# Shaping a minibinder against an Asp23/Gls24 family protein

The target is an Asp23/Gls24 family envelope stress response protein from Bacillaceae, possibly one domain of it: MPIQLLEDGHLHIKEKVIIDLIYFSLQKHYPYIKPYSEWKKRVRNSLNPNEKYGILVEVKKETLELDVSLSILYGTDIRYLSNKVQHFIKNEIEKCTGFVVERVGIKIEDVHFDD

The starting design is a 65-residue minibinder: ELSPKGNYYLVKVTRKPKKGEKKPKTKYFLFRQDDLKRALKIARRYLKDGSVDVYEVYVYPIEVQ

Predicted structure:
């Protein structure tokens, strides 16, 4: 199983499902934030399906490491928002999947206006 | 019109054979894209409810053509 996240739990979740969970949860709870790759011309990494919507999922031993690139609304407190989004993503993934999230990296790659 | 076109999530649950059965049994649940959290909740319930009969649960995306 090329993308097995848990060995002894007998629960196998494809990484795309984790990416989708992050994406849809962010859009629902933070509708004024956009994943970076969706806001700009998409540069598809054909050999890395885990880098979709500006979301990267990495499995390290028995934990997840997540990196999320965002476009945020102009005037937003970047530090405050990043901290809130980090805690939100960690909580949502652990609550919905039972997997342990070791790290959530937030990168603000763009700023948008009223869109 | 059993399933409209689009993206779905498939939950595949395999349980151990019951008494008198010769092989494992598999159930499939199909969820619309907006039901992802429900799909994961159901997948985890099959494992967490302590049934010794369940031994594999898969959750993966599928596109209906």
């Amino acid at each position: 199983m090329p993308i097995q996240l848990l060995e002894d739990g007998h629960l196998h979740i494809k990484e795309k499902v984790i990416i989708d969970l992050i994406y849809f949860s962010l859009q629902k709870h933070y509708p004024y934030i956009k994943p970076y790759s969706e806001w700009k011309k998409r540069v598809r990494n054909s050999l890395n399906p885990n880098e979709k919507y500006g979301i990267l999922v990495e499995v390290k031993k028995e934990t997840l490491e997540l990196d999320v690139s965002l476009s945020i609304l102009y005037g937003t407190d970047i530090r405050y928002l990043s901290n809130k989004v980090q805690h939100f993503i960690k909580n949502e993934i652990e609550k919905c999947t039972g997997f342990v999230v070791e790290r959530v990296g937030i990168k603000i790659e763009d700023v948008h206006f009223d869109d | 019109e059993l399933s409209p076109k689009g993206n779905y999530y498939l939950v595949k649950v395999t349980r151990k054979p019951k008494k008198g059965e010769k092989k494992p049994k598999t159930k499939y649940f199909l969820f619309r894209q907006d039901d992802l959290k429900r799909a994961l909740k159901i997948a985890r319930r099959y494992l967490k409810d302590g049934s010794v009969d369940v031994y594999e649960v898969y959750v993966y995306p599928i596109e209906v053509q």

The target site has two parts: a strand running through His10, Leu11, His12 and Ile13, and a helical surface bearing Val17, Asp20, Leu21, Phe24, Glu92 and Cys96. The binder starts with its third strand paired to the target strand and its helix lying across both parts.

All structures and effects described here are computed, and none has been confirmed by experiment. Each round mutates the working design, the best so far, and is judged against it. Residues belong to the binder unless labelled as the target's.

## Arg44 and the rim of the interface

Round 1, Gln33→Leu/Arg44→Asn/Pro61→Gly, is predicted to bind more weakly. In the helix, Arg44 hydrogen-bonds to the backbone of target Lys95 and rests on target Thr97, whereas the shorter Asn bonds to the backbone of target Cys96. Loop residue 33 now only grazes target Phe24, residue 61 lets go of target Lys14 and Lys16, and the binder shifts. Any of these changes may contribute.

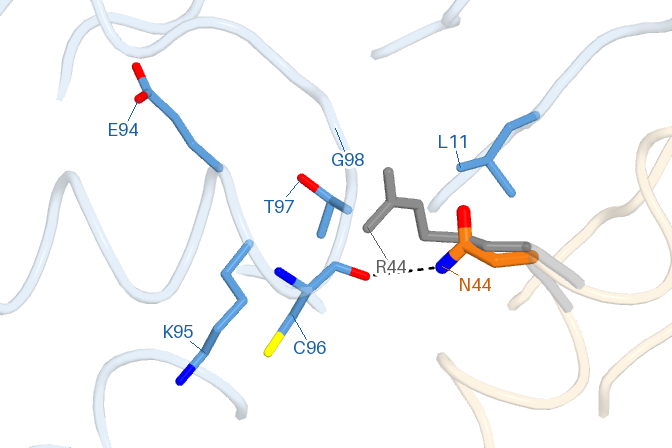
Arg44→Asn near target Lys95, Cys96 and Thr97, with the old side chain gray, the new one orange and target residues blue. In every panel, a dashed line is a polar contact in that particular model; a bond that most other predictions lack is treated as absent in the text.

In round 2, Tyr9→Arg/Arg44→Met/Glu56→Arg is predicted to be strongly deleterious. Tyr9, on the first strand, normally lies against target Val17 and hydrogen-bonds to target Asp20. The variant cannot be placed reliably, so explanations are inferences: Arg lacks the ring, and Met cannot donate Arg44's hydrogen bond.

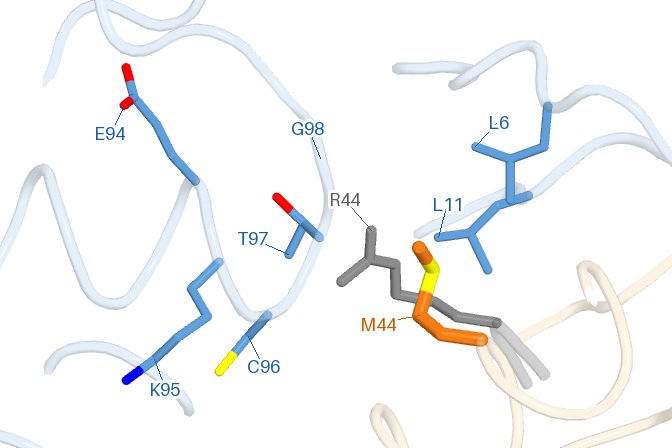
Arg44→Met beside target Lys95, Cys96 and Thr97.

Round 3 tries Tyr9→Asn/Arg44→Tyr/Pro61→Gln, and the result is predicted to bind far more weakly. No dependable pose emerges. Asn may be too short to cover target Val17 and reach target Asp20, though the other mutations could matter as much.

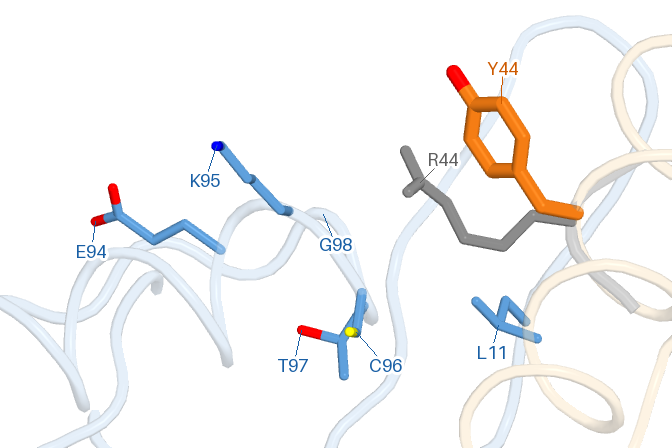
Arg44→Tyr with target Leu11 and Glu94 through Gly98.

## The nonpolar centre and its border

Round 4, Leu40→Gln/Tyr55→Phe/Val57→Thr, is predicted to be highly deleterious. In the working design, Leu40 in the helix touches target Cys96, and Val57 in the third strand touches target Leu11. The variant's placement is uncertain, but both positions turn polar, and burying polar groups without partners is generally costly.

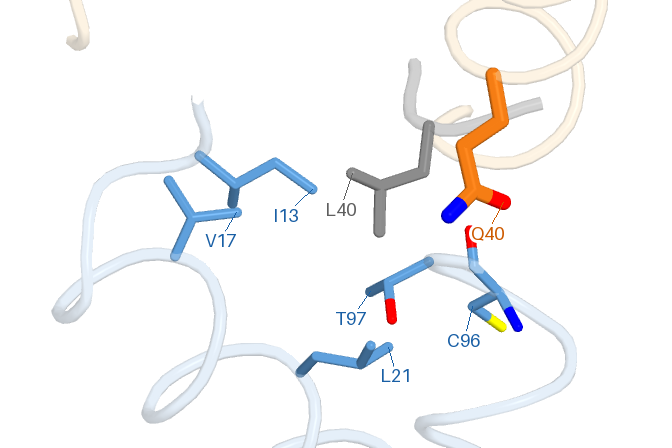
Leu40→Gln, overlaid on the earlier design's pose, near target Leu21 and Cys96.

With Leu40→Phe/Val59→Gln, round 5 is predicted to bind much more weakly. Val59 makes backbone hydrogen bonds with target His12 and Lys14 while its side chain meets target Ile13 and Val17. No convincing complex forms, perhaps because Gln is too polar for this patch or Phe too bulky.

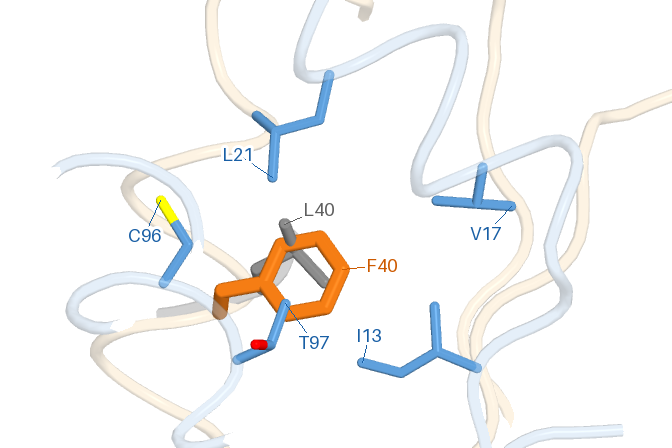
Leu40→Phe among target Ile13, Val17, Leu21 and Cys96.

For round 6, Leu40→Glu/Ala43→Gly/Val59→Ala is predicted to be severely deleterious. With no trustworthy pose, chemistry suggests several causes: Glu brings charge to a nonpolar surface, Gly can loosen the helix near target Leu11, and Ala offers less bulk to target Ile13 and Val17.

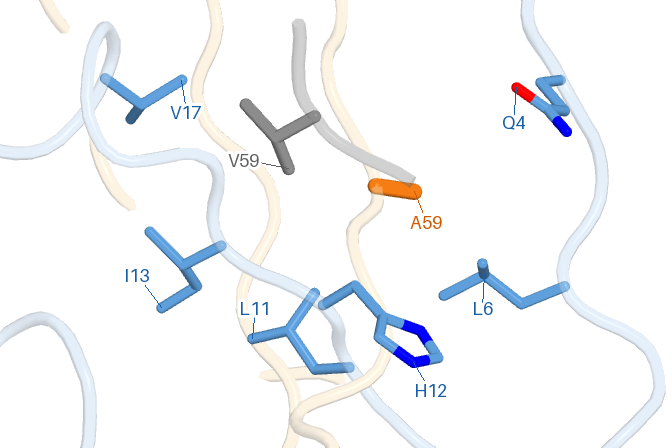
Val59→Ala facing target Leu11, Ile13 and Val17.

Round 7 introduces Tyr9→Phe/Lys37→Met/Tyr60→Phe and is predicted to bind far more weakly. The pose is unresolved. Phe9 lacks the hydroxyl for bonding to target Asp20, and Met cannot replace the helix's salt bridge from Lys37 to target Glu92, so lost polar pairs are a plausible cause. The starting sequence remains the working design.

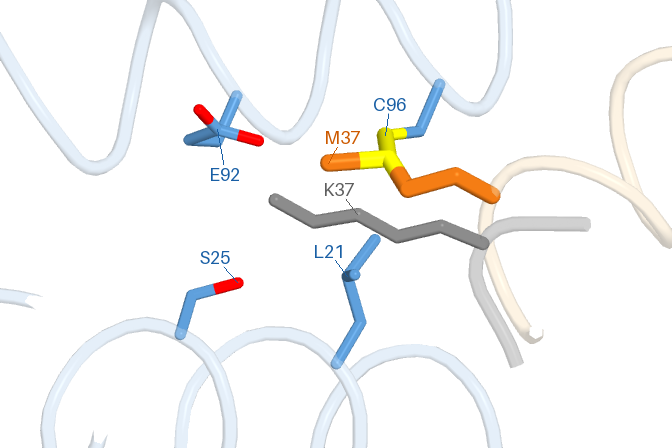
Lys37→Met near target Leu21, Glu92 and Cys96.

## The paired strands

In round 8, Tyr55→Arg/Pro61→Ala is predicted to be beneficial, and both mutations enter the working design. Residue 55 trades a backbone hydrogen bond to target His10 for contact with target Lys14, while residue 61 loses its contacts. The pairing slides: Val52 now bonds to the backbone of target His10 and Hist12's neighbour Leu11 meets its side chain, with Val52 also taking over Val57's bond to target His12. Arg55 sits beside a like charge, so the gain may come from the rearrangement rather than from that contact.

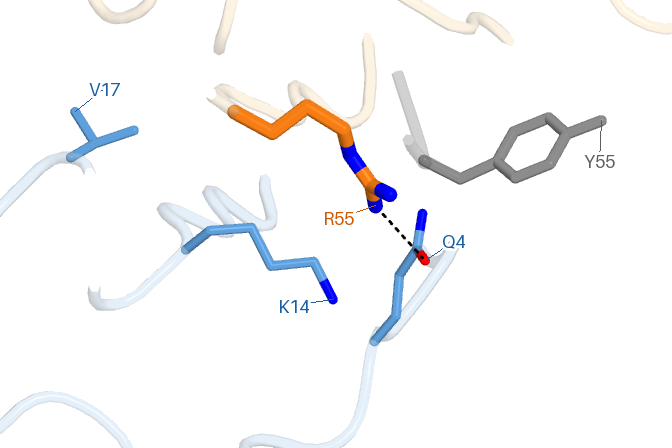
Tyr55→Arg near target Gln4, Lys14 and Val17, with the unmutated binder overlaid on the new pose.

Round 9, Leu47→Val/Val54→Pro/Tyr58→Phe, is predicted to bind more tightly and becomes the working design. In the helix, Val47 keeps Leu's contacts with target His10 and Leu11 and adds target Leu6 and Gly9. Loop residue 54 gives up backbone bonds to target His12 and Lys14 and settles against target Asp8, while Phe58 gains contact with target His12.

The pairing moves again, releasing Val52 and letting Arg55's backbone and Glu56 bond to target His10. Proline has no backbone NH and may disfavor the previous alignment, but no mutation is tested alone.

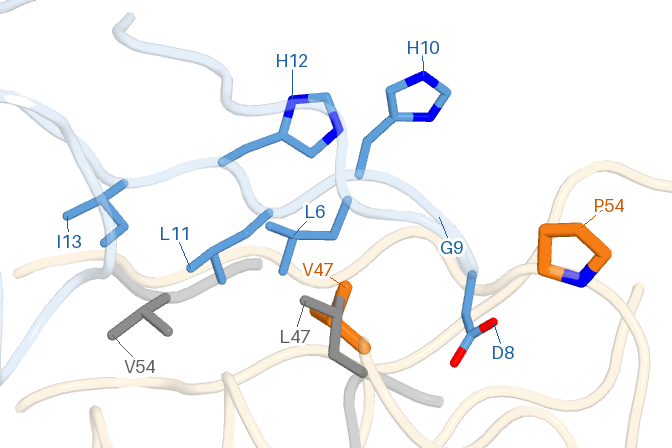
Leu47→Val/Val54→Pro alongside target Leu6, Asp8, His10 and Leu11.

## The periphery and the Leu36 contact

Round 10, Glu1→Asp/Asp49→Glu/Tyr60→Glu, is predicted to be neutral and is not kept. Loop positions 1 and 49 stay clear of the target. Strand residue 60 switches from target Met1 to target Lys14, an opposite charge, while Val47 loses target His10 and Pro54 loses target Asp8.

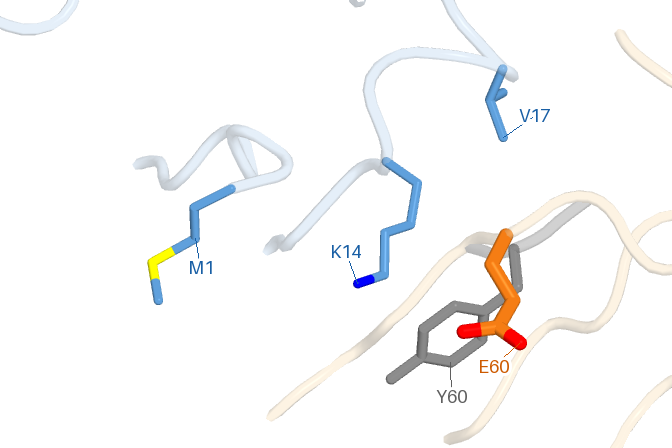
Tyr60→Glu with target Met1, Lys14 and Val17.

Leu36→Tyr/Glu56→Gln, in round 11, is predicted to be strongly deleterious. Leu36 in the helix ordinarily nestles against target Asp20 and Leu21, and Glu56 hydrogen-bonds to target His10 and His12. The variant has no reliable placement; Tyr may crowd the target helix, or Gln may suit the histidines less well.

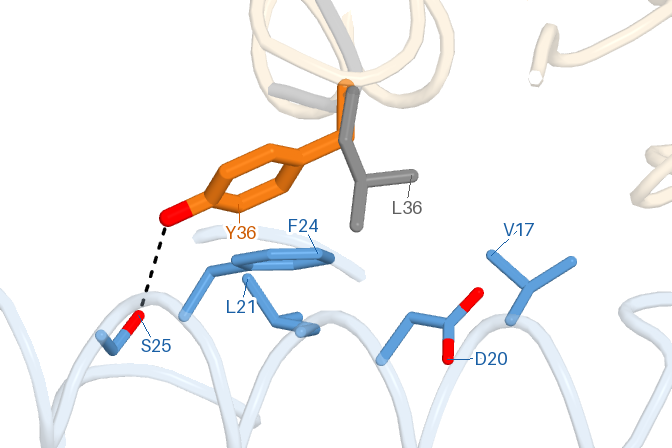
Leu36→Tyr opposite target Asp20, Leu21 and Phe24.

Round 12 makes Lys41→Ala/Ile42→Val/Asp53→Asn, and predicted binding is essentially unchanged. These helix and loop positions have no lasting target contact before or after, which probably explains their tolerance. The working design stands.

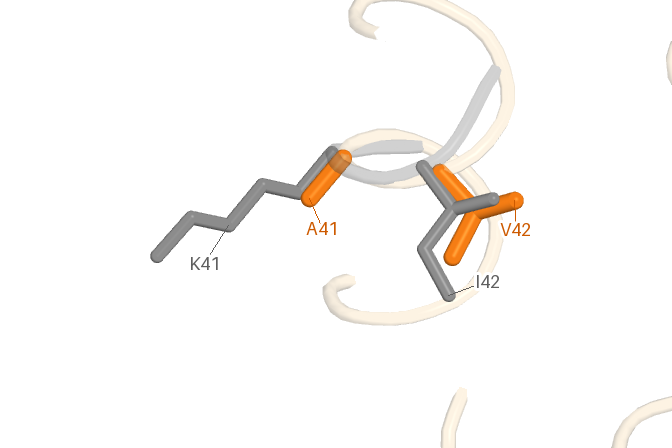
Lys41→Ala/Ile42→Val, with no target residue near enough to draw.

In round 13, Tyr28→Lys/Tyr60→Glu is predicted to be neutral and is set aside. Position 28, on the second strand, does not engage the target. Glu60 again exchanges target Met1 for target Lys14, without evident gain.

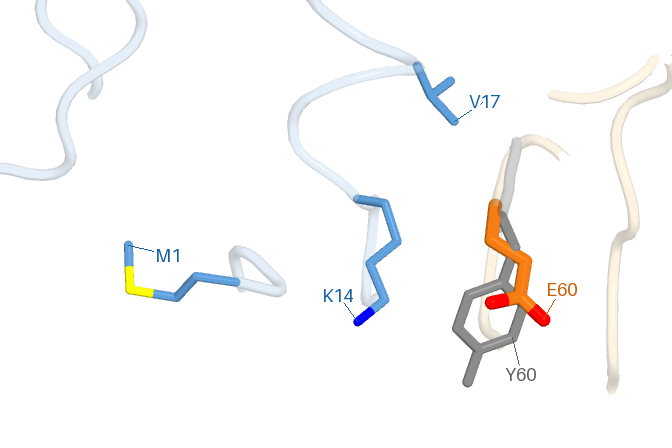
Tyr60→Glu near target Met1 and Lys14.

Round 14, Glu1→Asp/Ser3→Pro/Tyr60→Glu, is predicted to bind about as tightly as the working design, which stays. The two N-terminal positions remain off the interface, Glu60 meets target Lys14, and Pro54 parts from target Asp8 at no apparent cost.

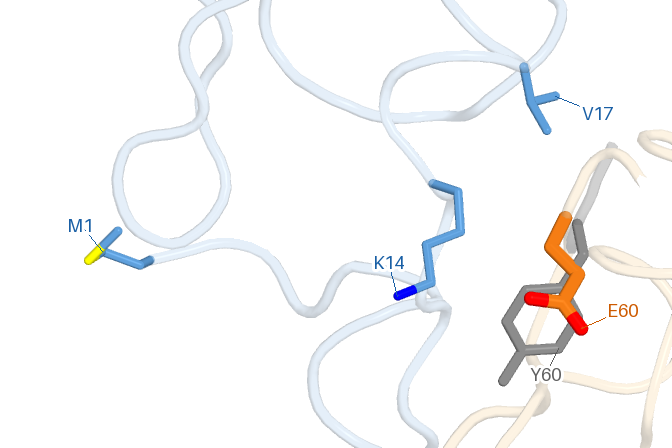
Tyr60→Glu beside target Met1, Lys14 and Val17.

With Leu36→Thr/Tyr60→Trp, round 15 is predicted to bind much more weakly. The smaller Thr keeps target Leu21 but loses target Asp20, and residue 60 moves from target Met1 to target Lys14. Leu40 gains target Ile13 as Val47 loses target His10. Since position 60 tolerates Glu, Thr36 is the likelier cause, although the bulky Trp cannot be excluded.

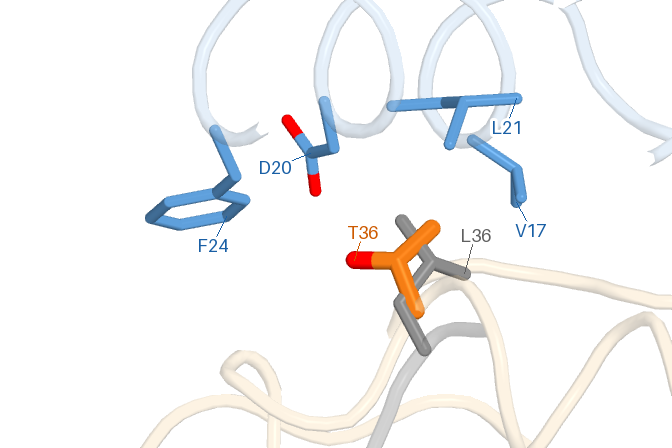
Leu36→Thr next to target Val17, Asp20, Leu21 and Phe24.

## Val57 and the nearby loop

Round 16, Tyr9→Phe/Val57→Ala/Phe58→Asp, is predicted to be severely deleterious. No clear pose results. The mutations remove the hydroxyl facing target Asp20, trim the side chain on target Leu11 and replace the ring on target His12 with a charge, any of which could be responsible.

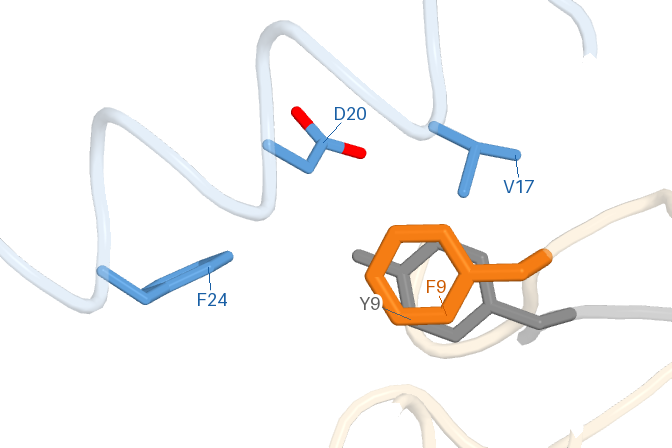
Tyr9→Phe near target Val17, Asp20 and Phe24.

For round 17, Tyr28→Lys/Ser51→Lys is predicted to be neutral and is not adopted. Lys28 stays off the interface. Loop residue 51, previously without a partner, only brushes target Asp8, apparently too lightly for the opposite charges to help.

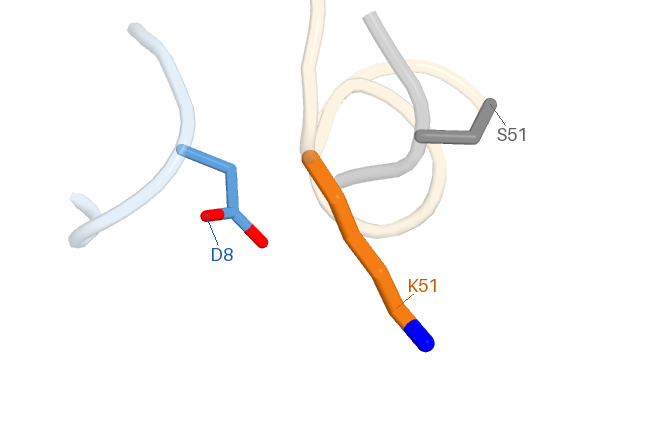
Ser51→Lys by target Asp8, with the unmutated binder overlaid on the new pose.

Round 18 brings Gln33→Phe/Gly50→Thr/Val57→Asn and is predicted to bind far more weakly. Its placement is in doubt. Asn favors strands less than Val and is a poor match for target Leu11, though the loop mutations near target Phe24 and Asp8 may also contribute.

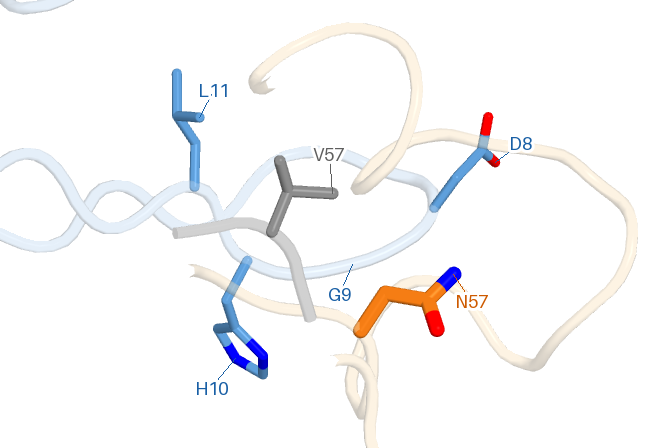
Val57→Asn, overlaid on the earlier design's pose, near target His10 and Leu11.

## The whole interface

The best design comes from round 9, carries Leu47→Val/Val54→Pro/Tyr55→Arg/Tyr58→Phe/Pro61→Ala, and is predicted to bind far more tightly than the start, with a confidently modelled interface.

Its sequence is: ELSPKGNYYLVKVTRKPKKGEKKPKTKYFLFRQDDLKRALKIARRYVKDGSVDPREVFVYAIEVQ

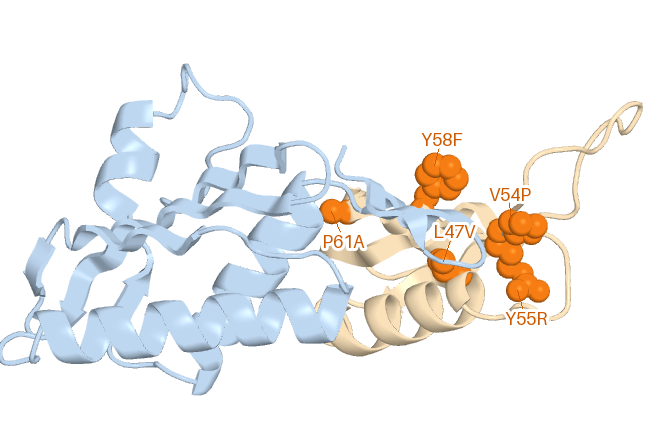
The final complex, with the target pale blue, the binder pale orange and side chains that differ from the start as orange spheres.

The predictions favor a binder strand whose backbone, at positions 55, 57 and 59, pairs with target His10, His12 and Lys14. Nonpolar, β-branched Val57 and Val59 cover target Leu11, Ile13 and Val17, while acidic Glu56 and aromatic Phe58 engage the target histidines. Compact Val47 and Pro54 sit by the start of the target strand.

Against the target helices, they favor Leu at 36 and side chains with polar partners: Tyr9 for target Asp20, Lys37 for target Glu92 and Arg44 for the backbone of target Lys95. Peripheral positions such as 1, 28, 41 and 51 appear tolerant.

Because mutations always come in groups, these preferences are inferred. The predictions argue against polar or smaller residues at 57 and 59, against replacing Tyr9, Leu36 or Arg44, and against polar or aromatic residues at 40, even though Leu40 has no steady target contact in the final model.